# Substitutions in a nanobody against EngB

The target is the probable GTP-binding protein EngB from Bacillota.

Target sequence: MNIVSARLIKSVASMEQCPAGGRPEIALAGRSNVGKSSLLNCLVNRRGLARTSSTPGRTQTINFYLINDRFYLVDLPGYGYARVPERVRVRWGPLIEGYLSRRPELKGVVQIVDLRHPPTEQDVQLYGWLQYHRIPVVVAATKADKLSKNQAIKQLSVVRRTLELQEEDTVIPFSAQTRQGRDELWKLIGQWVEIL

Starting nanobody, numbered sequentially: QVQLQESGGGLVQAGGSLRLTCALSERLDSRYIMGWFRQPPGKEREFVASLFWSGDYTHYTDSVKGRFTISRDNAENTLYLQMNSLKTEDTAVYYCAASRNPVSLRREWVDYWGQGTQVTVSS

Structure prediction before any mutation:
């Protein structure tokens, strides 16, 4: 994908505020501080376009980045960072859930996990929910540059087992630092914006 | 209704090649993910390869990477599986599959199956 322009168009706190016009949307989802902003900046060849905004007490927003005046990369609020008891189910929030379930412009989701750690329970819940509803999703496992080749292979197996991925399901090792996985992820995103 | 018909199976020696063909009764659009499954003797159907019909994205099971190539011909409305460097463990009935609303080409979500074509790899 040749990126001619990439700019933040709108930040919304409710579904009613989402842009009109019917452009395709690809959502980026992951827990807070997983590297979502770095992945977005890497995809669009920009520094500091997407910024981390995890200030406590701040209203969560959905951020719409217009790419080449053709489609949006949609930066969803980071979900769950609080420590919780093992048996507590942690939801990703009504704004995220509302967007994923009701937004007709949504064409696919890039679900982001940190390759250095097993996916969290919230990651498992989100992936399972997306698959149950047959929402197109690919897993991007970030910070792959922080692991040796053997460690990365081992951790990819952990990601696949924890999220219950089948052989036909894709996980893409990603590094914003080395740009590992960028071209593969763009091939898939390009397919999604053309399918619909 | 999409009907899928496989051909190109047969008996081949290990190290050999075969090209499987899947003829589709209708033109496909961008809504489809397609691919191949196989059923080895005494085992359940397992995923082999998939592609999005309208694009370049492909996915392969690890045991066939570098040996098998999935492709399509939109003009002939045909899906292919080129199988090189065949091994005895590749012996199976091979099935063409299509899903109209794919997240992935999962077996339980396949909308259309072909009838299957036998591939037998002898040592």
């Amino acid at each position: 994908m040749n990126i001619v322009s990439a700019r933040l168009i709108k930040s919304v706190a409710s579904m009613e505020q989402c842009p009109a016009g019917g452009r395709p949307e690809i959502a980026l989802a992951g827990r807070s501080n997983v590297g979502k902003s770095s992945l977005l900046n890497c995809l669009v060849n920009r520094r500091g376009l997407a910024r981390t905004s995890s200030t406590p007490g701040r209203t969560q927003t959905i951020n719409f980045y217009l790419i080449n005046d053709r489609f949006y990369l949609v930066d969803l609020p980071g979900y769950g960072y609080a420590r919780v008891p093992e048996r507590v189910r942690v939801r990703w929030g009504p704004l995220i859930e509302g967007y994923l379930s009701r937004r007709p412009e949504l064409k696919g989701v890039v679900q982001i996990v940190d390759l250095r750690h097993p996916p969290t329970e919230q990651d498992v819940q989100l992936y399972g929910w997306l698959q149950y509803h047959r929402i197109p999703v690919v897993v991007a496992a970030t910070k792959a540059d922080k692991l040796s080749k053997n460690q990365a292979i081992k951790q990819l197996s952990v990601v696949r087992r924890t999220l219950e991925l089948q052989e036909e399901d894709t996980v893409i090792p990603f590094s914003a630092q080395t740009r590992q996985g960028r071209d593969e992820l763009w091939k898939l995103i390009g397919q999604w914006v053309e399918i619909l | 209704q999409v009907q899928l018909q496989e051909s190109g199976g047969g008996l081949v020696q290990a190290g050999g090649s075969l090209r499987l063909t899947c003829a589709l009764s209708e033109r496909l659009d961008s809504r489809y993910i397609m691919g191949w499954f196989r059923q080895p003797p005494g085992k359940e159907r397992e995923f082999v390869a998939s592609l999005f019909w309208s694009g370049d994205y492909t996915h392969y099971t690890d045991s066939v990477k570098g040996r098998f190539t999935i492709s399509r011909d939109n003009a002939e409305n045909t899906l292919y599986l080129q199988m090189n460097s065949l091994k005895t463990e590749d012996t199976a009935v091979y099935y063409c599959a299509a899903s109209r609303n794919p997240v992935s080409l999962r077996r339980e979500w396949v909308d259309y199956w072909g009838q299957g074509t036998q591939v037998t790899v002898s040592s």

Nothing here is measured: all structures and effects on binding are a model's predictions.

## R106N

In the binder's CDR3, R106 forms a salt bridge with target D169 and lies against Q166 and E168. Can a neutral side chain do this job?

The mutant ranks worse than the starting design and cannot be placed reliably. Asparagine probably lacks the charge and reach that suit this acidic loop.

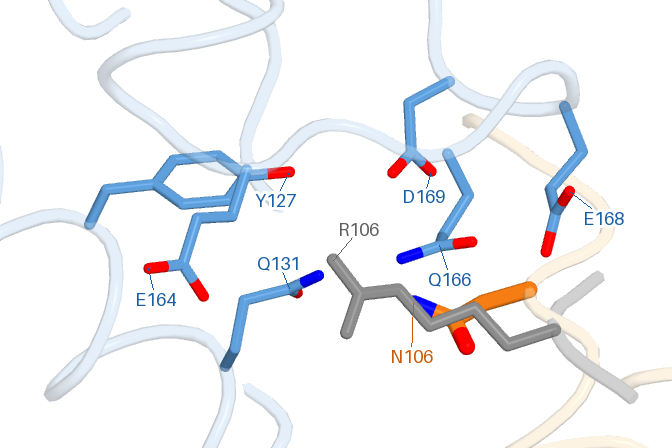
R106N near target Q166, E168 and D169, with the old side chain gray, the new one orange and target residues blue. Each close-up shows one of several predicted models, with close polar atoms joined by dashes; only those that persist from model to model count as bonds in the text.

## S30F

S30, in CDR1, only grazes target E194. What happens with an aromatic ring here?

The modelled interface deteriorates, and the pose becomes uncertain. A bulky hydrophobic group may be a poor neighbor for glutamate.

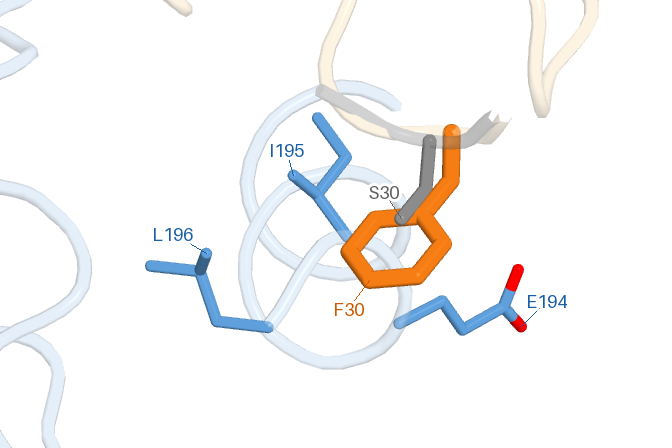
S30F, overlaid on the parent's pose, near target E194, I195 and L196.

## V103L

V103, in CDR3, rests against target R134 and P136. How does a longer hydrophobic side chain fare?

It is far inferior by the score, with no dependable pose. The site plausibly fits compact valine too closely to admit leucine.

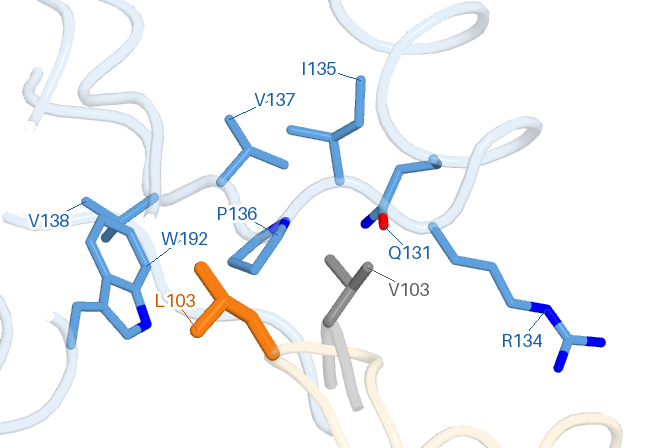
V103L, overlaid on the parent's pose, near target R134, P136 and W192.

## S104D

S104, in CDR3, hydrogen-bonds to target D169 and contacts E168. What does aspartate do in its place?

The mutant ranks far worse, and the model cannot settle on a placement. Repulsion from those acidic neighbors is the likely cause.

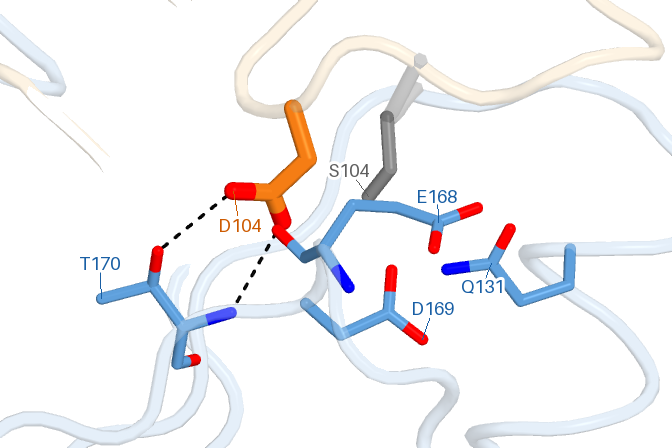
S104D beside target E168, D169 and T170.

## S54T

The CDR2 residue S54 hydrogen-bonds to Q191 on a target helix. Is threonine interchangeable with it?

Threonine is inferior by the score and leaves the binding mode unresolved. It retains a hydroxyl, so its extra methyl may crowd the site or disturb the loop.

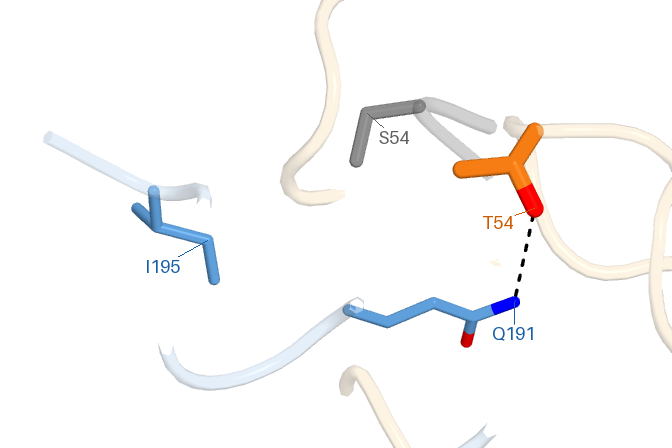
S54T near target Q191 and I195.

## D56E/Y57A/S104G/L105I

In CDR2, D56 brushes target Q191, while Y57 hydrogen-bonds to T170 and E184 and leans on K187 and L188. In CDR3, S104 bonds to target D169, and L105 skims E168. What comes of changing them together?

The modelled interface deteriorates sharply, leaving no trustworthy pose. Removing the well-connected tyrosine ring is a plausible cause, but the substitutions cannot be separated.

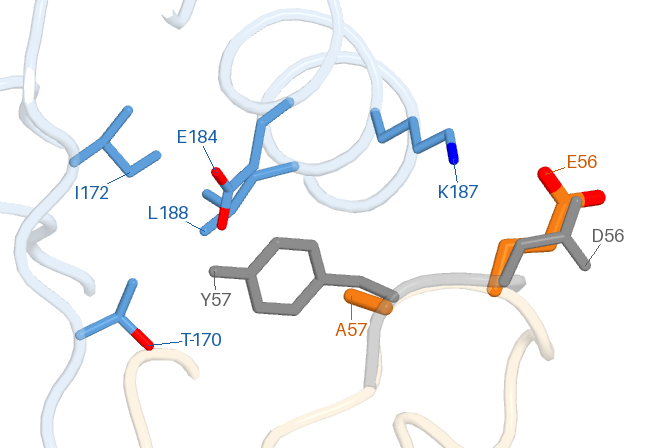
Y57A and D56E, overlaid on the parent's pose, near target T170, E184, K187 and L188.

## F52L

F52, in CDR2, sits against target L188 and Q191. How does leucine compare?

Leucine ranks better, and this mutant becomes the parent. L52 keeps the same partners, but the pose shifts: binder V103 trades target P136 for W192, and binder Y57 loses its hydrogen bond to T170. The smaller side chain may let the nanobody settle more comfortably against the helix.

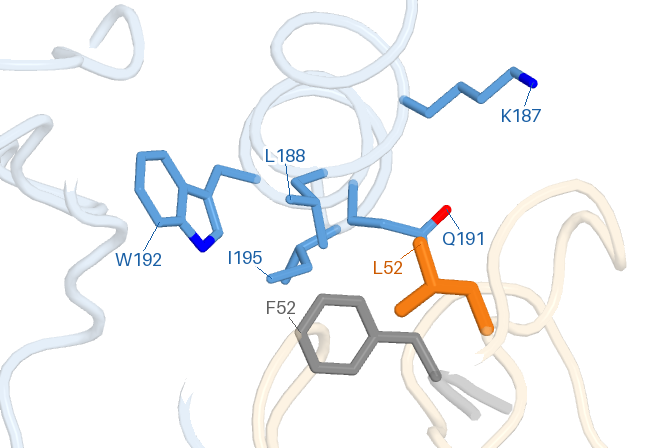
F52L beside target L188, Q191 and W192.

## S30N

With F52L in place, binder S30 lightly touches target Q191 and E194. What does an amide change?

The mutant is inferior by the score. N30 makes a backbone-mediated hydrogen bond with Q191, but binder R106 loses contact with target Q166. These changes leave the result unclear, although both replacements tried here are larger than serine.

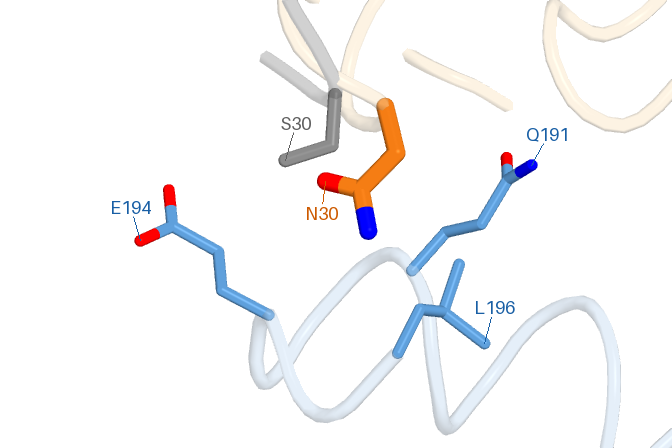
S30N near target Q191, E194 and L196.

## Y32H

Y32, in CDR1, makes marginal contact with target Q191. Does histidine serve as well?

It ranks worse than the parent, and H32 has no persistent target contact. So faint a loss explains little; the larger ring may help shape the binder's loops.

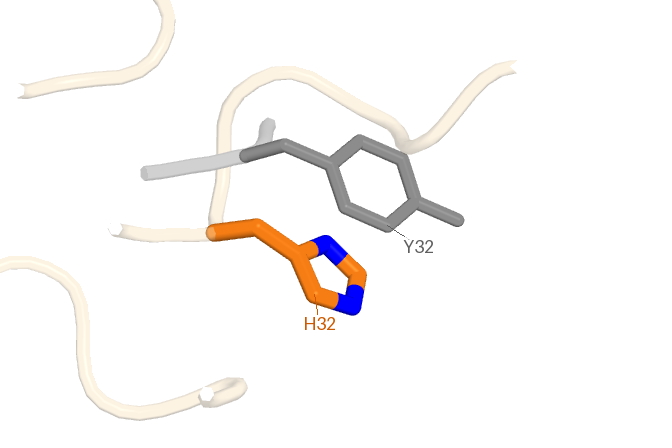
Y32H, with no target residue close enough to be drawn.

## Y57K

Binder Y57 now lies against target T170, E184 and L188 and hydrogen-bonds to E184. What if lysine faces that glutamate?

The mutant is far inferior by the score and has no reliable placement. A possible charge pair apparently cannot replace the ring's broad surface, which the earlier alanine also lacks.

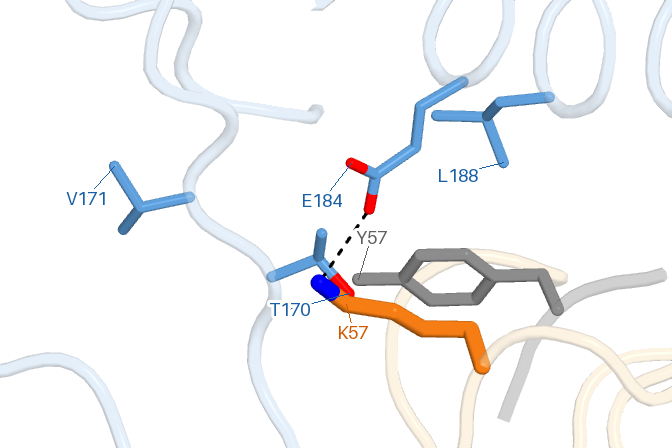
Y57K near target T170, E184 and L188.

## P102G

P102, in CDR3, just reaches target Q191 and W192. What follows from exchanging rigid proline for glycine?

The modelled interface improves, making F52L/P102G the parent. G102 has no lasting target contact, but binder S54 now nestles against Q191. The benefit is probably indirect, through a loop that is freer to adjust.

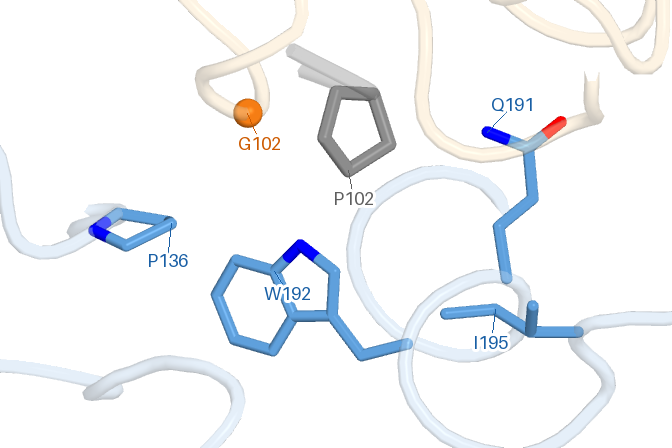
P102G near target P136, Q191 and W192.

## N101Y

N101, in CDR3, hydrogen-bonds to the backbone of target R134 and contacts R134 and P136. How does tyrosine perform there?

This mutant ranks worse. Y101 keeps both neighbors but loses the hydrogen bond. Elsewhere, binder S104, R106 and E108 gain contacts with target E168, Q131 and R134, respectively, while S54 loses a backbone bond with Q191 and R106 leaves Q166. The lost bonds may outweigh the gains.

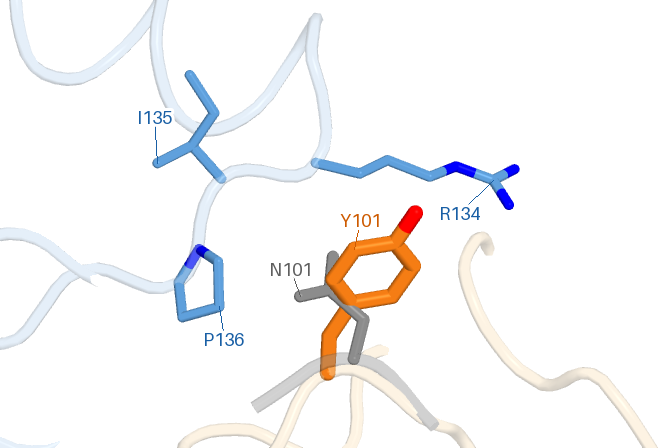
N101Y beside target R134, I135 and P136.

## D29S

D29, in CDR1, has no consistent contact with the target. Does replacing it with serine matter?

The modelled interface deteriorates greatly. S29 also stays clear of the target, yet binder S54 loses its hydrogen bonds and packing with Q191. A change in loop shape may be passed on to CDR2.

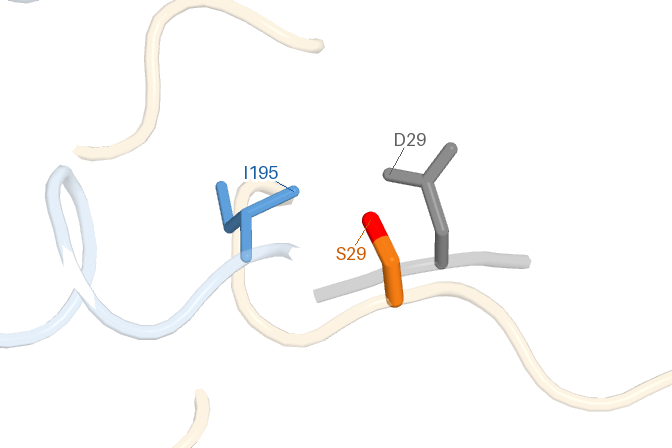
D29S near target I195.

## L52F/S54K/D56E/L105F

Binder L52 contacts target L188 and Q191, S54 bonds to Q191, D56 rests on K187, and L105 grazes E168. What is the effect of enlarging all four?

The result is far inferior by the score. F52 keeps its partners, K54 retains only a backbone bond with Q191, E56 exchanges K187 for a faint Q191 contact, and F105 stays peripheral. Binder Y57 also loses target E184. Crowding in CDR2 is plausible, though no single substitution can be blamed.

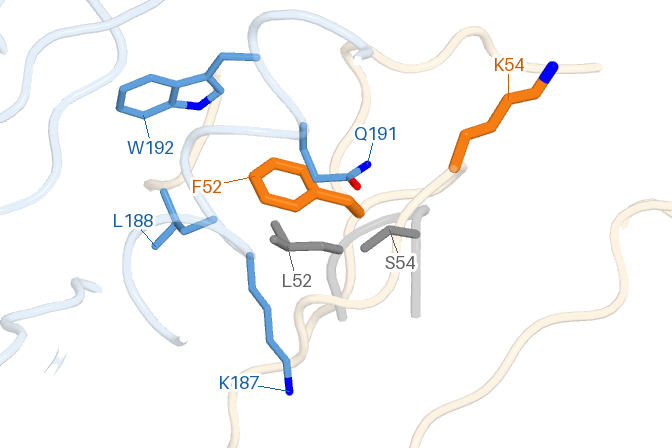
L52F and S54K near target K187, L188 and Q191.

## D29S/Y32F/S104N/E108D

In this parent, binder D29 and Y32 lack stable target contacts, S104 bonds to target D169, and E108 sits near the like-charged target E168. How does this combination fare?

It ranks better and is carried forward. N104 contacts target D169 and hydrogen-bonds to T170 and to the backbones of V137 and T170. F32 and D108 make backbone-mediated bonds with target Q191 and R134, respectively, while S29 grazes E194. Binder N101, R107 and W109 gain contacts with target W192, E168 and I135, although S54 loosens its hold on Q191 and R106 leaves Q166.

The neutral amide's bonding and relief of repulsion at position 108 may both help, but neither is isolated. D29S ranks far worse alone, so it is either offset here or behaves differently in company.

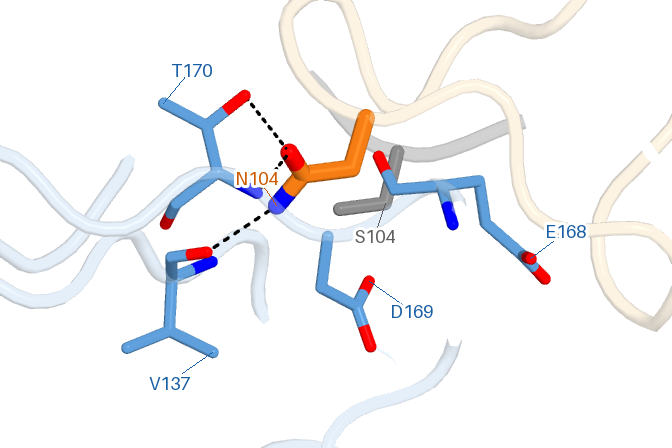
S104N among target V137, E168, D169 and T170.

## The resulting design

The best design carries D29S/Y32F/F52L/P102G/S104N/E108D. It ranks far better than the start, and its interface is predicted with confidence.

Final sequence: QVQLQESGGGLVQAGGSLRLTCALSERLSSRFIMGWFRQPPGKEREFVASLLWSGDYTHYTDSVKGRFTISRDNAENTLYLQMNSLKTEDTAVYYCAASRNGVNLRRDWVDYWGQGTQVTVSS

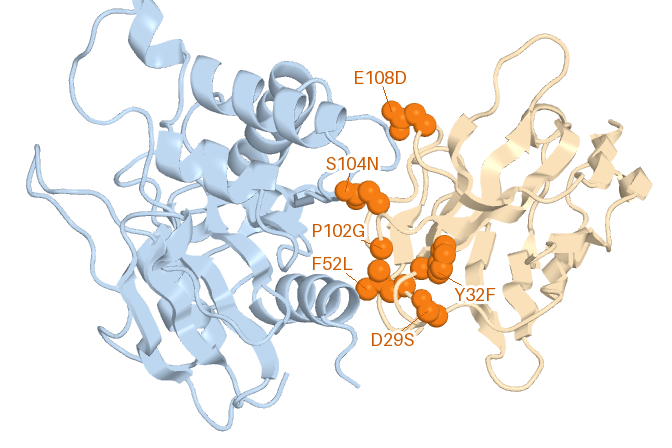
The whole final complex, with the target pale blue, the binder pale orange and side chains that differ from the start as orange spheres.

## What the predictions favor

Along the target's K187–W192 helix, the predictions favor closely fitted hydrophobic groups: leucine at binder position 52, tyrosine at 57 and valine at 103. Glycine is preferred to proline at 102, and target Q191 anchors backbone hydrogen bonds from all three CDRs.

At the acidic E167–D169 loop, they favor arginine at binder position 106 and a neutral hydrogen-bonding side chain at 104. Asparagine at 104, phenylalanine at 32 and aspartate at 108 are supported only as part of a combination. Binder F47 and H59 also contact this loop and W109 covers target R134–P136, but none is tested by substitution.

The modelled results argue against enlarging binder S30, S54 or V103, removing the ring at 57, putting an acid at 104, or introducing Y32H, N101Y or D29S alone.